Redesigning a nanobody against an acylphosphatase

The surface this nanobody covers is made of two helices and their neighbouring loops on an acylphosphatase from Eubacteriales. It presents a mix of aromatic, aliphatic, polar and charged side chains.

Target sequence: MNRYFIKVYGRVQGVGFRFNTEYLADHFSLTGWVKNCDDGTVEIEAQGQEDDIEAFKIKIQQGNRFIKVKDVYLKKIDVLYEEKSFRIIY

Starting nanobody: ELQLVESGGGLVQAGGSLTVSCAASGRTFDIIIMGWSRQAPGKERELVAVISRYGLIAYADTVKGRFTISRDNAKNTLYLQMNSLKPEDTAMYYCAAKNKYDPTLYYWGQGTQVTVSG

All structures and binding effects here are computed, not measured. Numbering runs sequentially along each chain, without an antibody scheme.

At the start, the binder's CDR1 and CDR2 loops cover target His27, Phe28 and Lys59, while CDR3 reaches target Ser29, Gln49 and Asp52. The framework meets target Asp51, Glu54 and Ala55. Each round edits the incumbent, the best design so far.

1. After L56I/K98V, the binder is predicted to lose affinity relative to the starting design. In CDR2, Leu56 rests against target His27, Phe28 and Lys59. In CDR3, Lys98 hydrogen bonds to target Ser29 and forms a salt bridge with Asp52. Valine can do neither, which may explain the loss, but the variant cannot be placed reliably on the target.

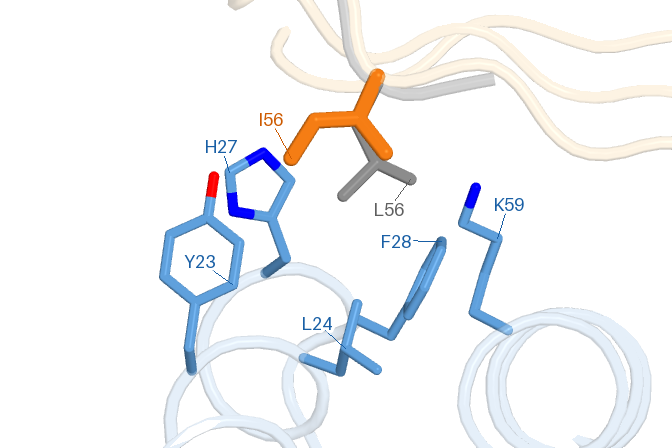
L56I is overlaid on the incumbent's pose, with the old side chain gray, the new one orange, and target residues including His27, Phe28 and Lys59 blue. Only one of the repeated predictions is pictured each time, with dashes for its possible hydrogen bonds; the text goes by what most predictions agree on, which may be fewer bonds.

2. Following I33R/L56I/Y106K, the nanobody is expected to bind more weakly. Ile33 in CDR1 lies against target Phe28, and Tyr106 in CDR3 both leans on and hydrogen bonds to target Asp52. Each becomes a flexible, positively charged residue. With three edits and no dependable structure, the cause stays open.

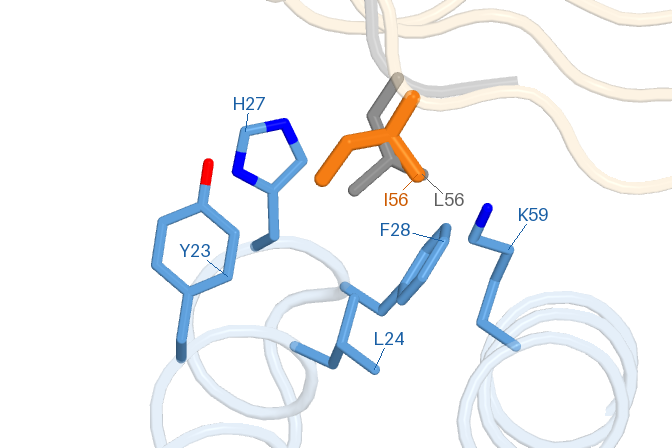
L56I is shown beside target Tyr23, Leu24, His27, Phe28 and Lys59.

3. I32V/Y106L versus the incumbent: the predicted advantage goes to the incumbent. Ile32 in CDR1 only grazes target Ser29, so the likelier cost is at binder position 106, where leucine cannot replace tyrosine's hydrogen bond to target Asp52. The variant's placement is too uncertain to check this.

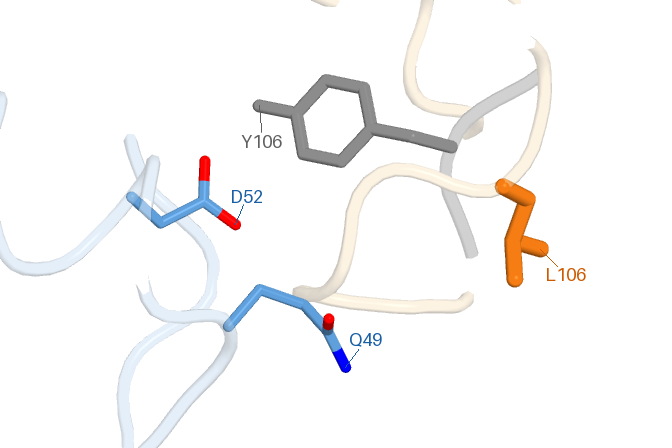
Y106L is overlaid on the incumbent's pose near target Gln49 and Asp52.

4. When Y54A/Y106R is introduced, the modelled complex is tighter, and both edits carry forward. Binder Arg106 forms a salt bridge with target Asp52, answering a negative charge that tyrosine meets with a neutral hydrogen bond. In CDR2, Tyr54 has no consistent contact, and Ala54 just brushes target His27. The charge pair is the more obvious explanation, though neither edit is tested alone.

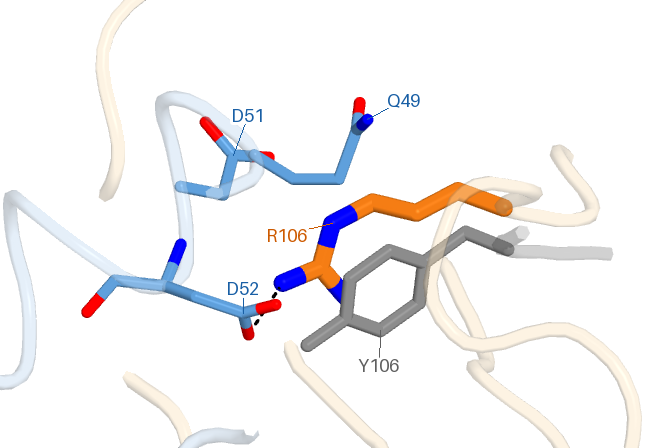
Y106R is shown with target Gln49, Asp51 and Asp52.

5. Against the target, S52T/L56I/P103V is predicted to perform far better than the incumbent, and replaces it. Binder Ile56 keeps leucine's partners and adds target Tyr23 and Leu24. Nearby in CDR2, Thr52 trades serine's hydrogen bond and packing with target His27 for contact with Phe28. In CDR3, Pro103 merely skims target Ser29 and Asp52, whereas Val103 settles against Ser29 and makes a backbone hydrogen bond to Gln49. Binder Arg106 also gains a hydrogen bond to that glutamine. The beta-branched CDR2 side chains may fit the aromatic helix better, and removing proline may free the CDR3 backbone, but the credit belongs to the set.

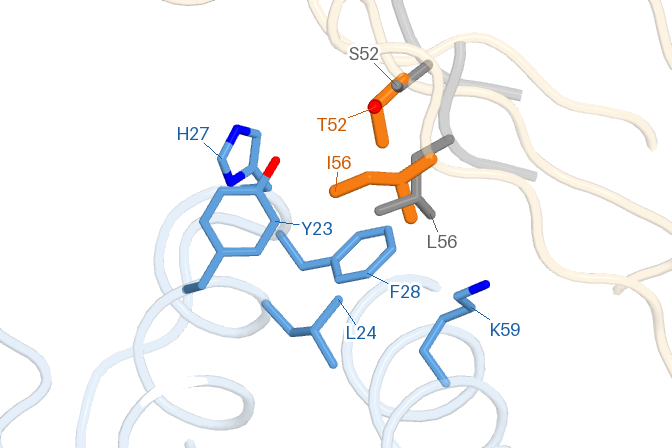
L56I and S52T are shown with target Tyr23, Leu24, His27, Phe28 and Lys59.

6. After T52S/R106Y, the binder shows a large computed loss in affinity. Its Ser52 returns from target Phe28 to His27. Its Tyr106 touches target Gln49 and hydrogen bonds to Asp52, but offers no salt bridge. Elsewhere, binder Ile56 loses target Leu24, and binder Val103 loses its bond to Gln49, which suggests that these contacts support one another.

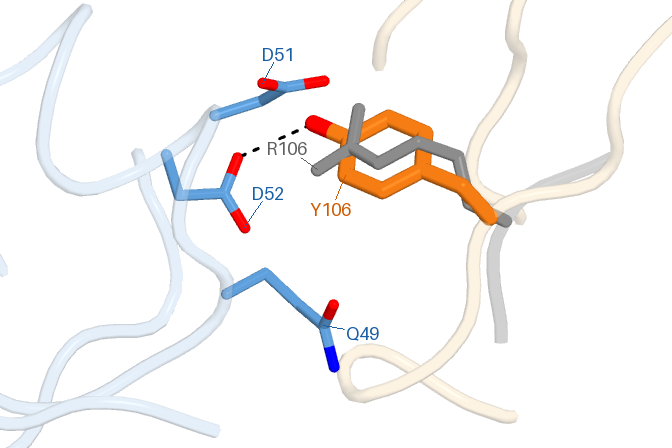
R106Y is shown with target Gln49, Asp51 and Asp52.

7. Following I56R/T104V/L105I, predicted binding is much weaker, and no trustworthy complex emerges. Arginine at binder position 56 puts a charge where isoleucine fits among largely nonpolar side chains, close to the target's positive Lys59. That is a plausible cause. The CDR3 edits may also matter, since Thr104 bonds to target Gln49 through the backbone and Leu105 lightly touches it.

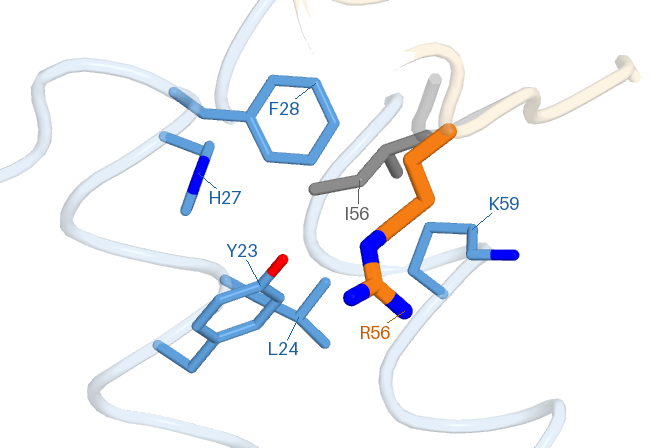
I56R is overlaid on the incumbent's pose among target Tyr23, Leu24, His27, Phe28 and Lys59.

8. V50Y/I57L/L105F versus the incumbent: predicted binding favors the incumbent by a wide margin. In CDR2, Val50 sits at the edge of contact with target Phe28 and Ala55, and Ile57 makes a backbone hydrogen bond to target Lys59. Aromatic rings at binder positions 50 and 105 might crowd the interface, but there is no reliable structure to confirm it.

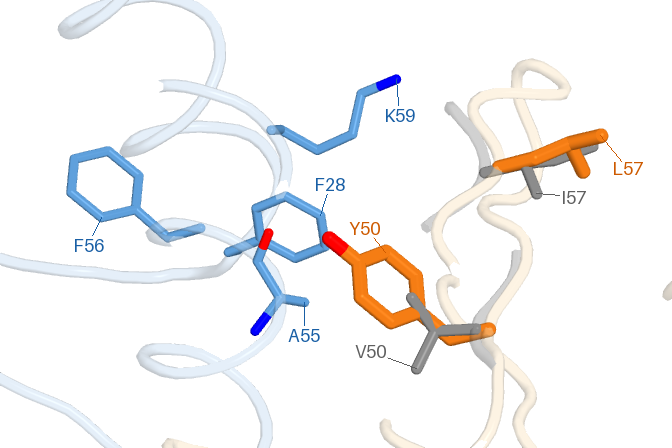
V50Y and I57L are overlaid on the incumbent's pose near target Phe28, Ala55, Phe56 and Lys59.

9. When I33R is introduced, the modelled complex is far weaker. Binder Arg33 keeps isoleucine's contact with target Phe28, hydrogen bonds to Ser29 and the backbone of His27 and Phe28, and forms a salt bridge with Asp52. Meanwhile, binder Val103 loses its hold on target Ser29 and Gln49, and binder Arg106 loses its bond to Gln49. The new arginine appears to compete with CDR3, so that a well-connected side chain costs more than it brings.

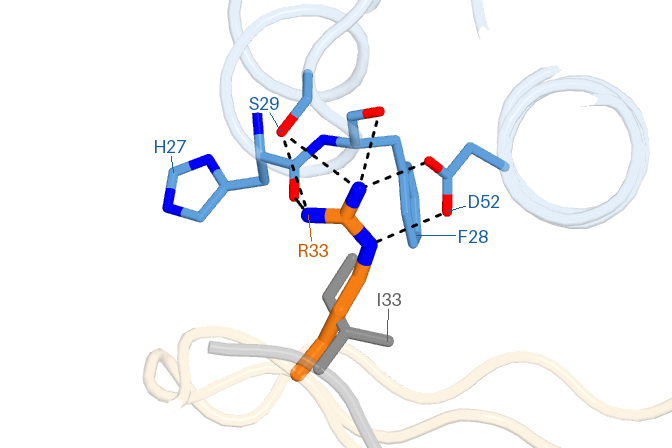
I33R is shown with target His27, Phe28, Ser29 and Asp52.

10. Against the target, K98V/V103P/R106Y is expected to perform far worse than the incumbent. It removes both CDR3 charges that pair with target Asp52, and restores proline where Val103 engages target Ser29 and Gln49. The variant has no convincing placement, and any of these changes could contribute.

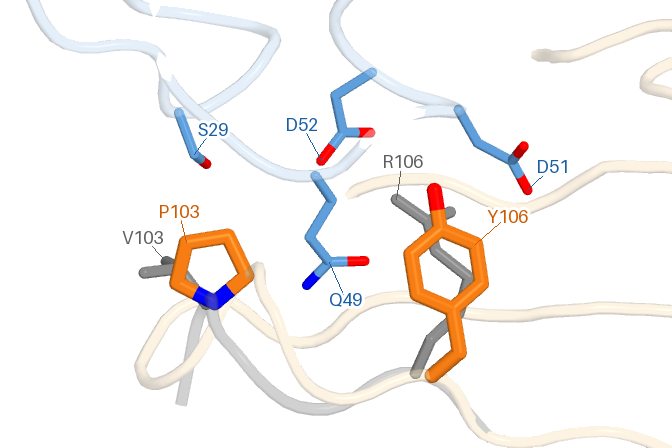
R106Y and V103P are overlaid on the incumbent's pose near target Ser29, Gln49, Asp51 and Asp52.

11. After T52E/R106H, predicted affinity falls steeply. Binder Glu52 lies against target His27 in place of threonine's contact with Phe28. Binder His106 touches target Gln49 and hydrogen bonds to Asp52, but the salt bridge is gone, as is the backbone bond from binder Val103 to Gln49. Shorter and mostly neutral, histidine seems a poor substitute for arginine, although the glutamate may share the blame.

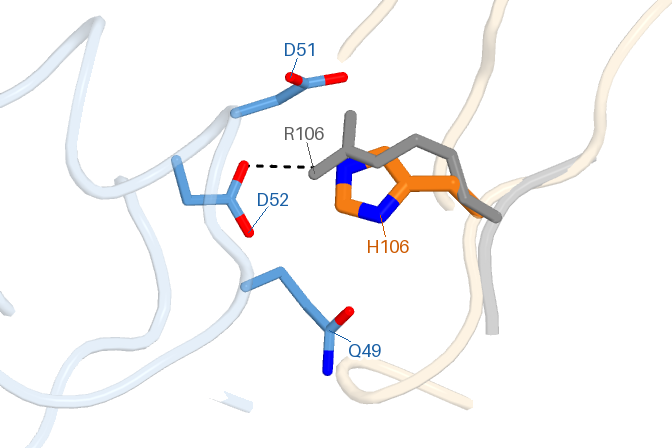
R106H is shown with target Gln49, Asp51 and Asp52.

12. Following R106I, the nanobody is predicted to bind much more weakly, with no well-defined position on the target. Isoleucine can supply neither the salt bridge to target Asp52 nor the side-chain hydrogen bond to Gln49. As a lone edit, this is the most direct evidence that binder Arg106 matters.

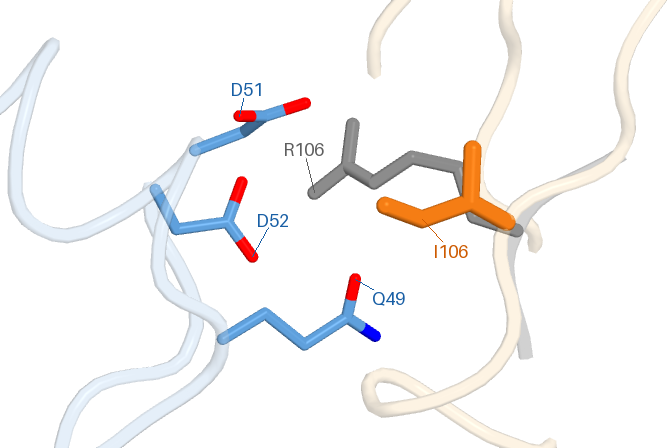
R106I is overlaid on the incumbent's pose near target Gln49, Asp51 and Asp52.

13. I56Y/R106S versus the incumbent: a large computed advantage to the incumbent. Serine lacks arginine's charge and reach toward target Asp52, while tyrosine may be too bulky for the site binder Ile56 occupies beside target His27 and Phe28. The variant's structure is uncertain, and the two effects cannot be separated.

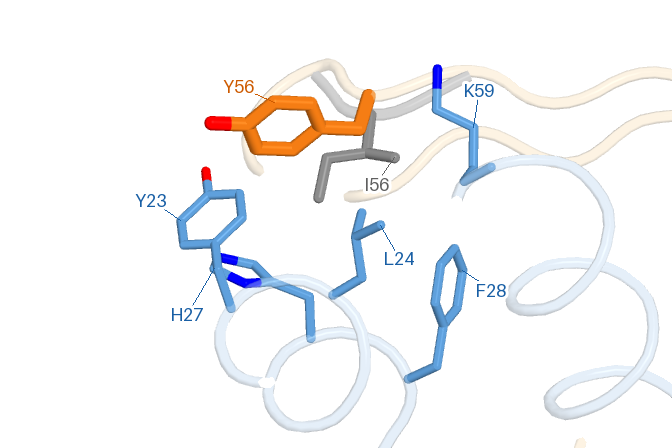
I56Y is overlaid on the incumbent's pose among target Tyr23, Leu24, His27, Phe28 and Lys59.

14. When L105A is introduced, the predicted complex is tighter, and the variant becomes the incumbent. Binder Leu105 hardly meets target Gln49, but Ala105 makes a backbone hydrogen bond to it. Trimming a side chain with little interface contact probably lets the CDR3 main chain sit more favorably.

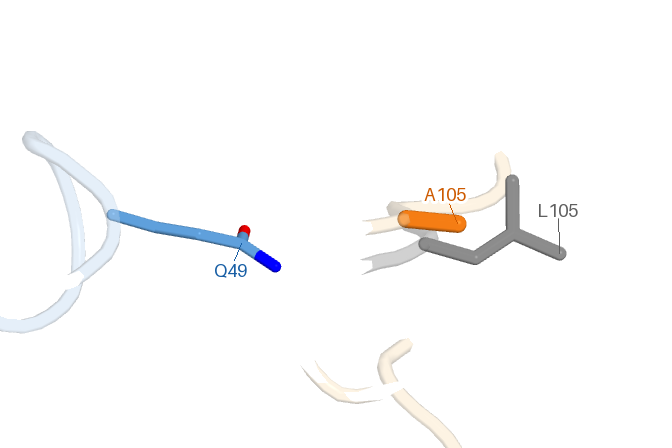
L105A is shown with target Gln49.

15. Against the target, I33R/T104N is predicted to perform worse than the incumbent. Binder Arg33 builds the same network as in round 9. Binder Thr104, now only in glancing contact with target Met1 and Gln49, becomes an asparagine with a backbone bond to Gln49, but binder Ala105 loses its own. Again, new contacts seem to come at the expense of existing ones.

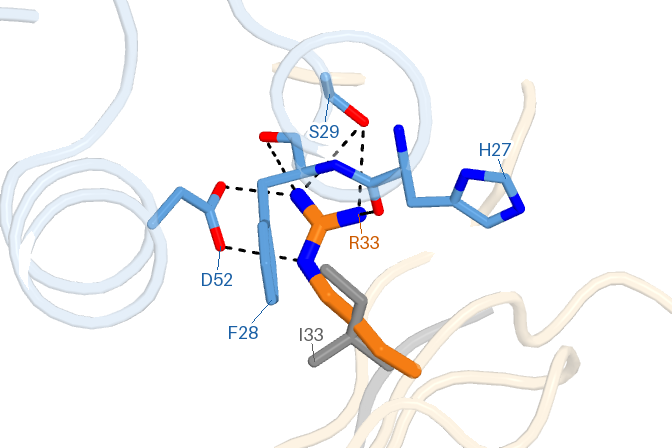
I33R is shown with target His27, Phe28, Ser29 and Asp52.

16. After K98V/D102N/T104N, the binder is expected to show a large loss in affinity. Its Asp102 has no stable target contact and its Thr104 very little, so suspicion falls on losing the salt bridge from Lys98 to target Asp52. That remains an inference, because the variant cannot be positioned with confidence and K98V is never tested alone.

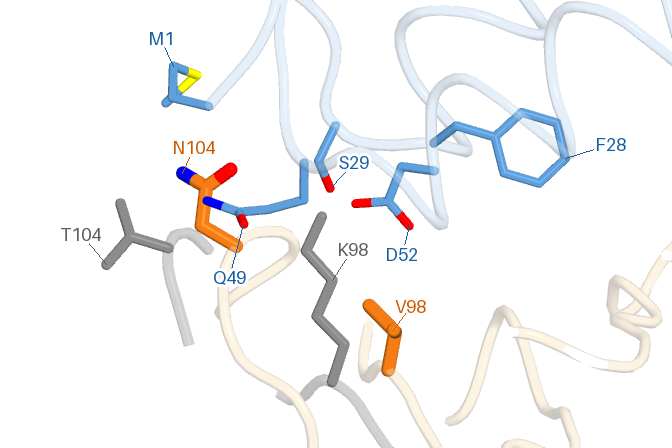
K98V and T104N are shown with target Met1, Phe28, Ser29, Gln49 and Asp52.

The best design overall comes from round 14 and carries S52T/Y54A/L56I/P103V/L105A/Y106R. It is predicted to bind far better than the starting nanobody, and its interface is modelled with confidence.

Final nanobody: ELQLVESGGGLVQAGGSLTVSCAASGRTFDIIIMGWSRQAPGKERELVAVITRAGIIAYADTVKGRFTISRDNAKNTLYLQMNSLKPEDTAMYYCAAKNKYDVTARYWGQGTQVTVSG

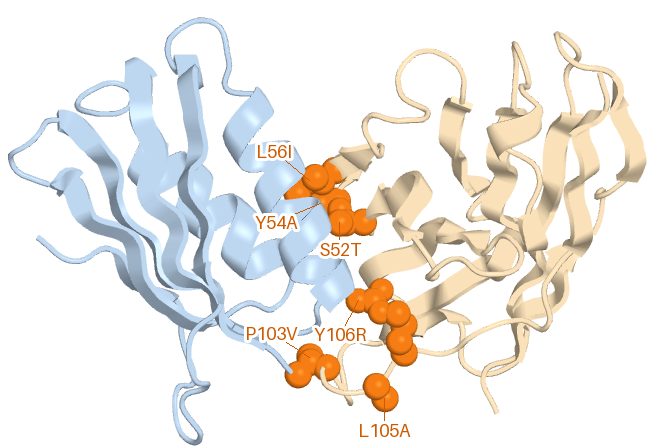
The whole final complex shows the target in pale blue, the binder in pale orange, and side chains that differ from the start as orange spheres.

On the target's helices, the predictions favor compact, mostly nonpolar side chains. Binder Ile33 and Thr52 cover target Phe28, while binder Ile56 spans target Tyr23, Leu24, His27, Phe28 and Lys59. Binder Leu47 and Ala58 lie along the second helix, where binder Ile57 adds a backbone hydrogen bond.

Around target Asp52, they favor positive charge from CDR3, supplied by Lys98 and Arg106. Target Gln49 is best served by hydrogen bonds, from that arginine and from a backbone carrying modest side chains, Val103 and Ala105.

The predictions argue against replacing binder Arg106 with a neutral residue, or putting arginine at position 33, however many bonds it offers. Less directly, since the evidence comes from combined edits, they also discourage removing binder Lys98, restoring proline at 103, and placing arginine or tyrosine at 56 or aromatic rings at 50 and 105.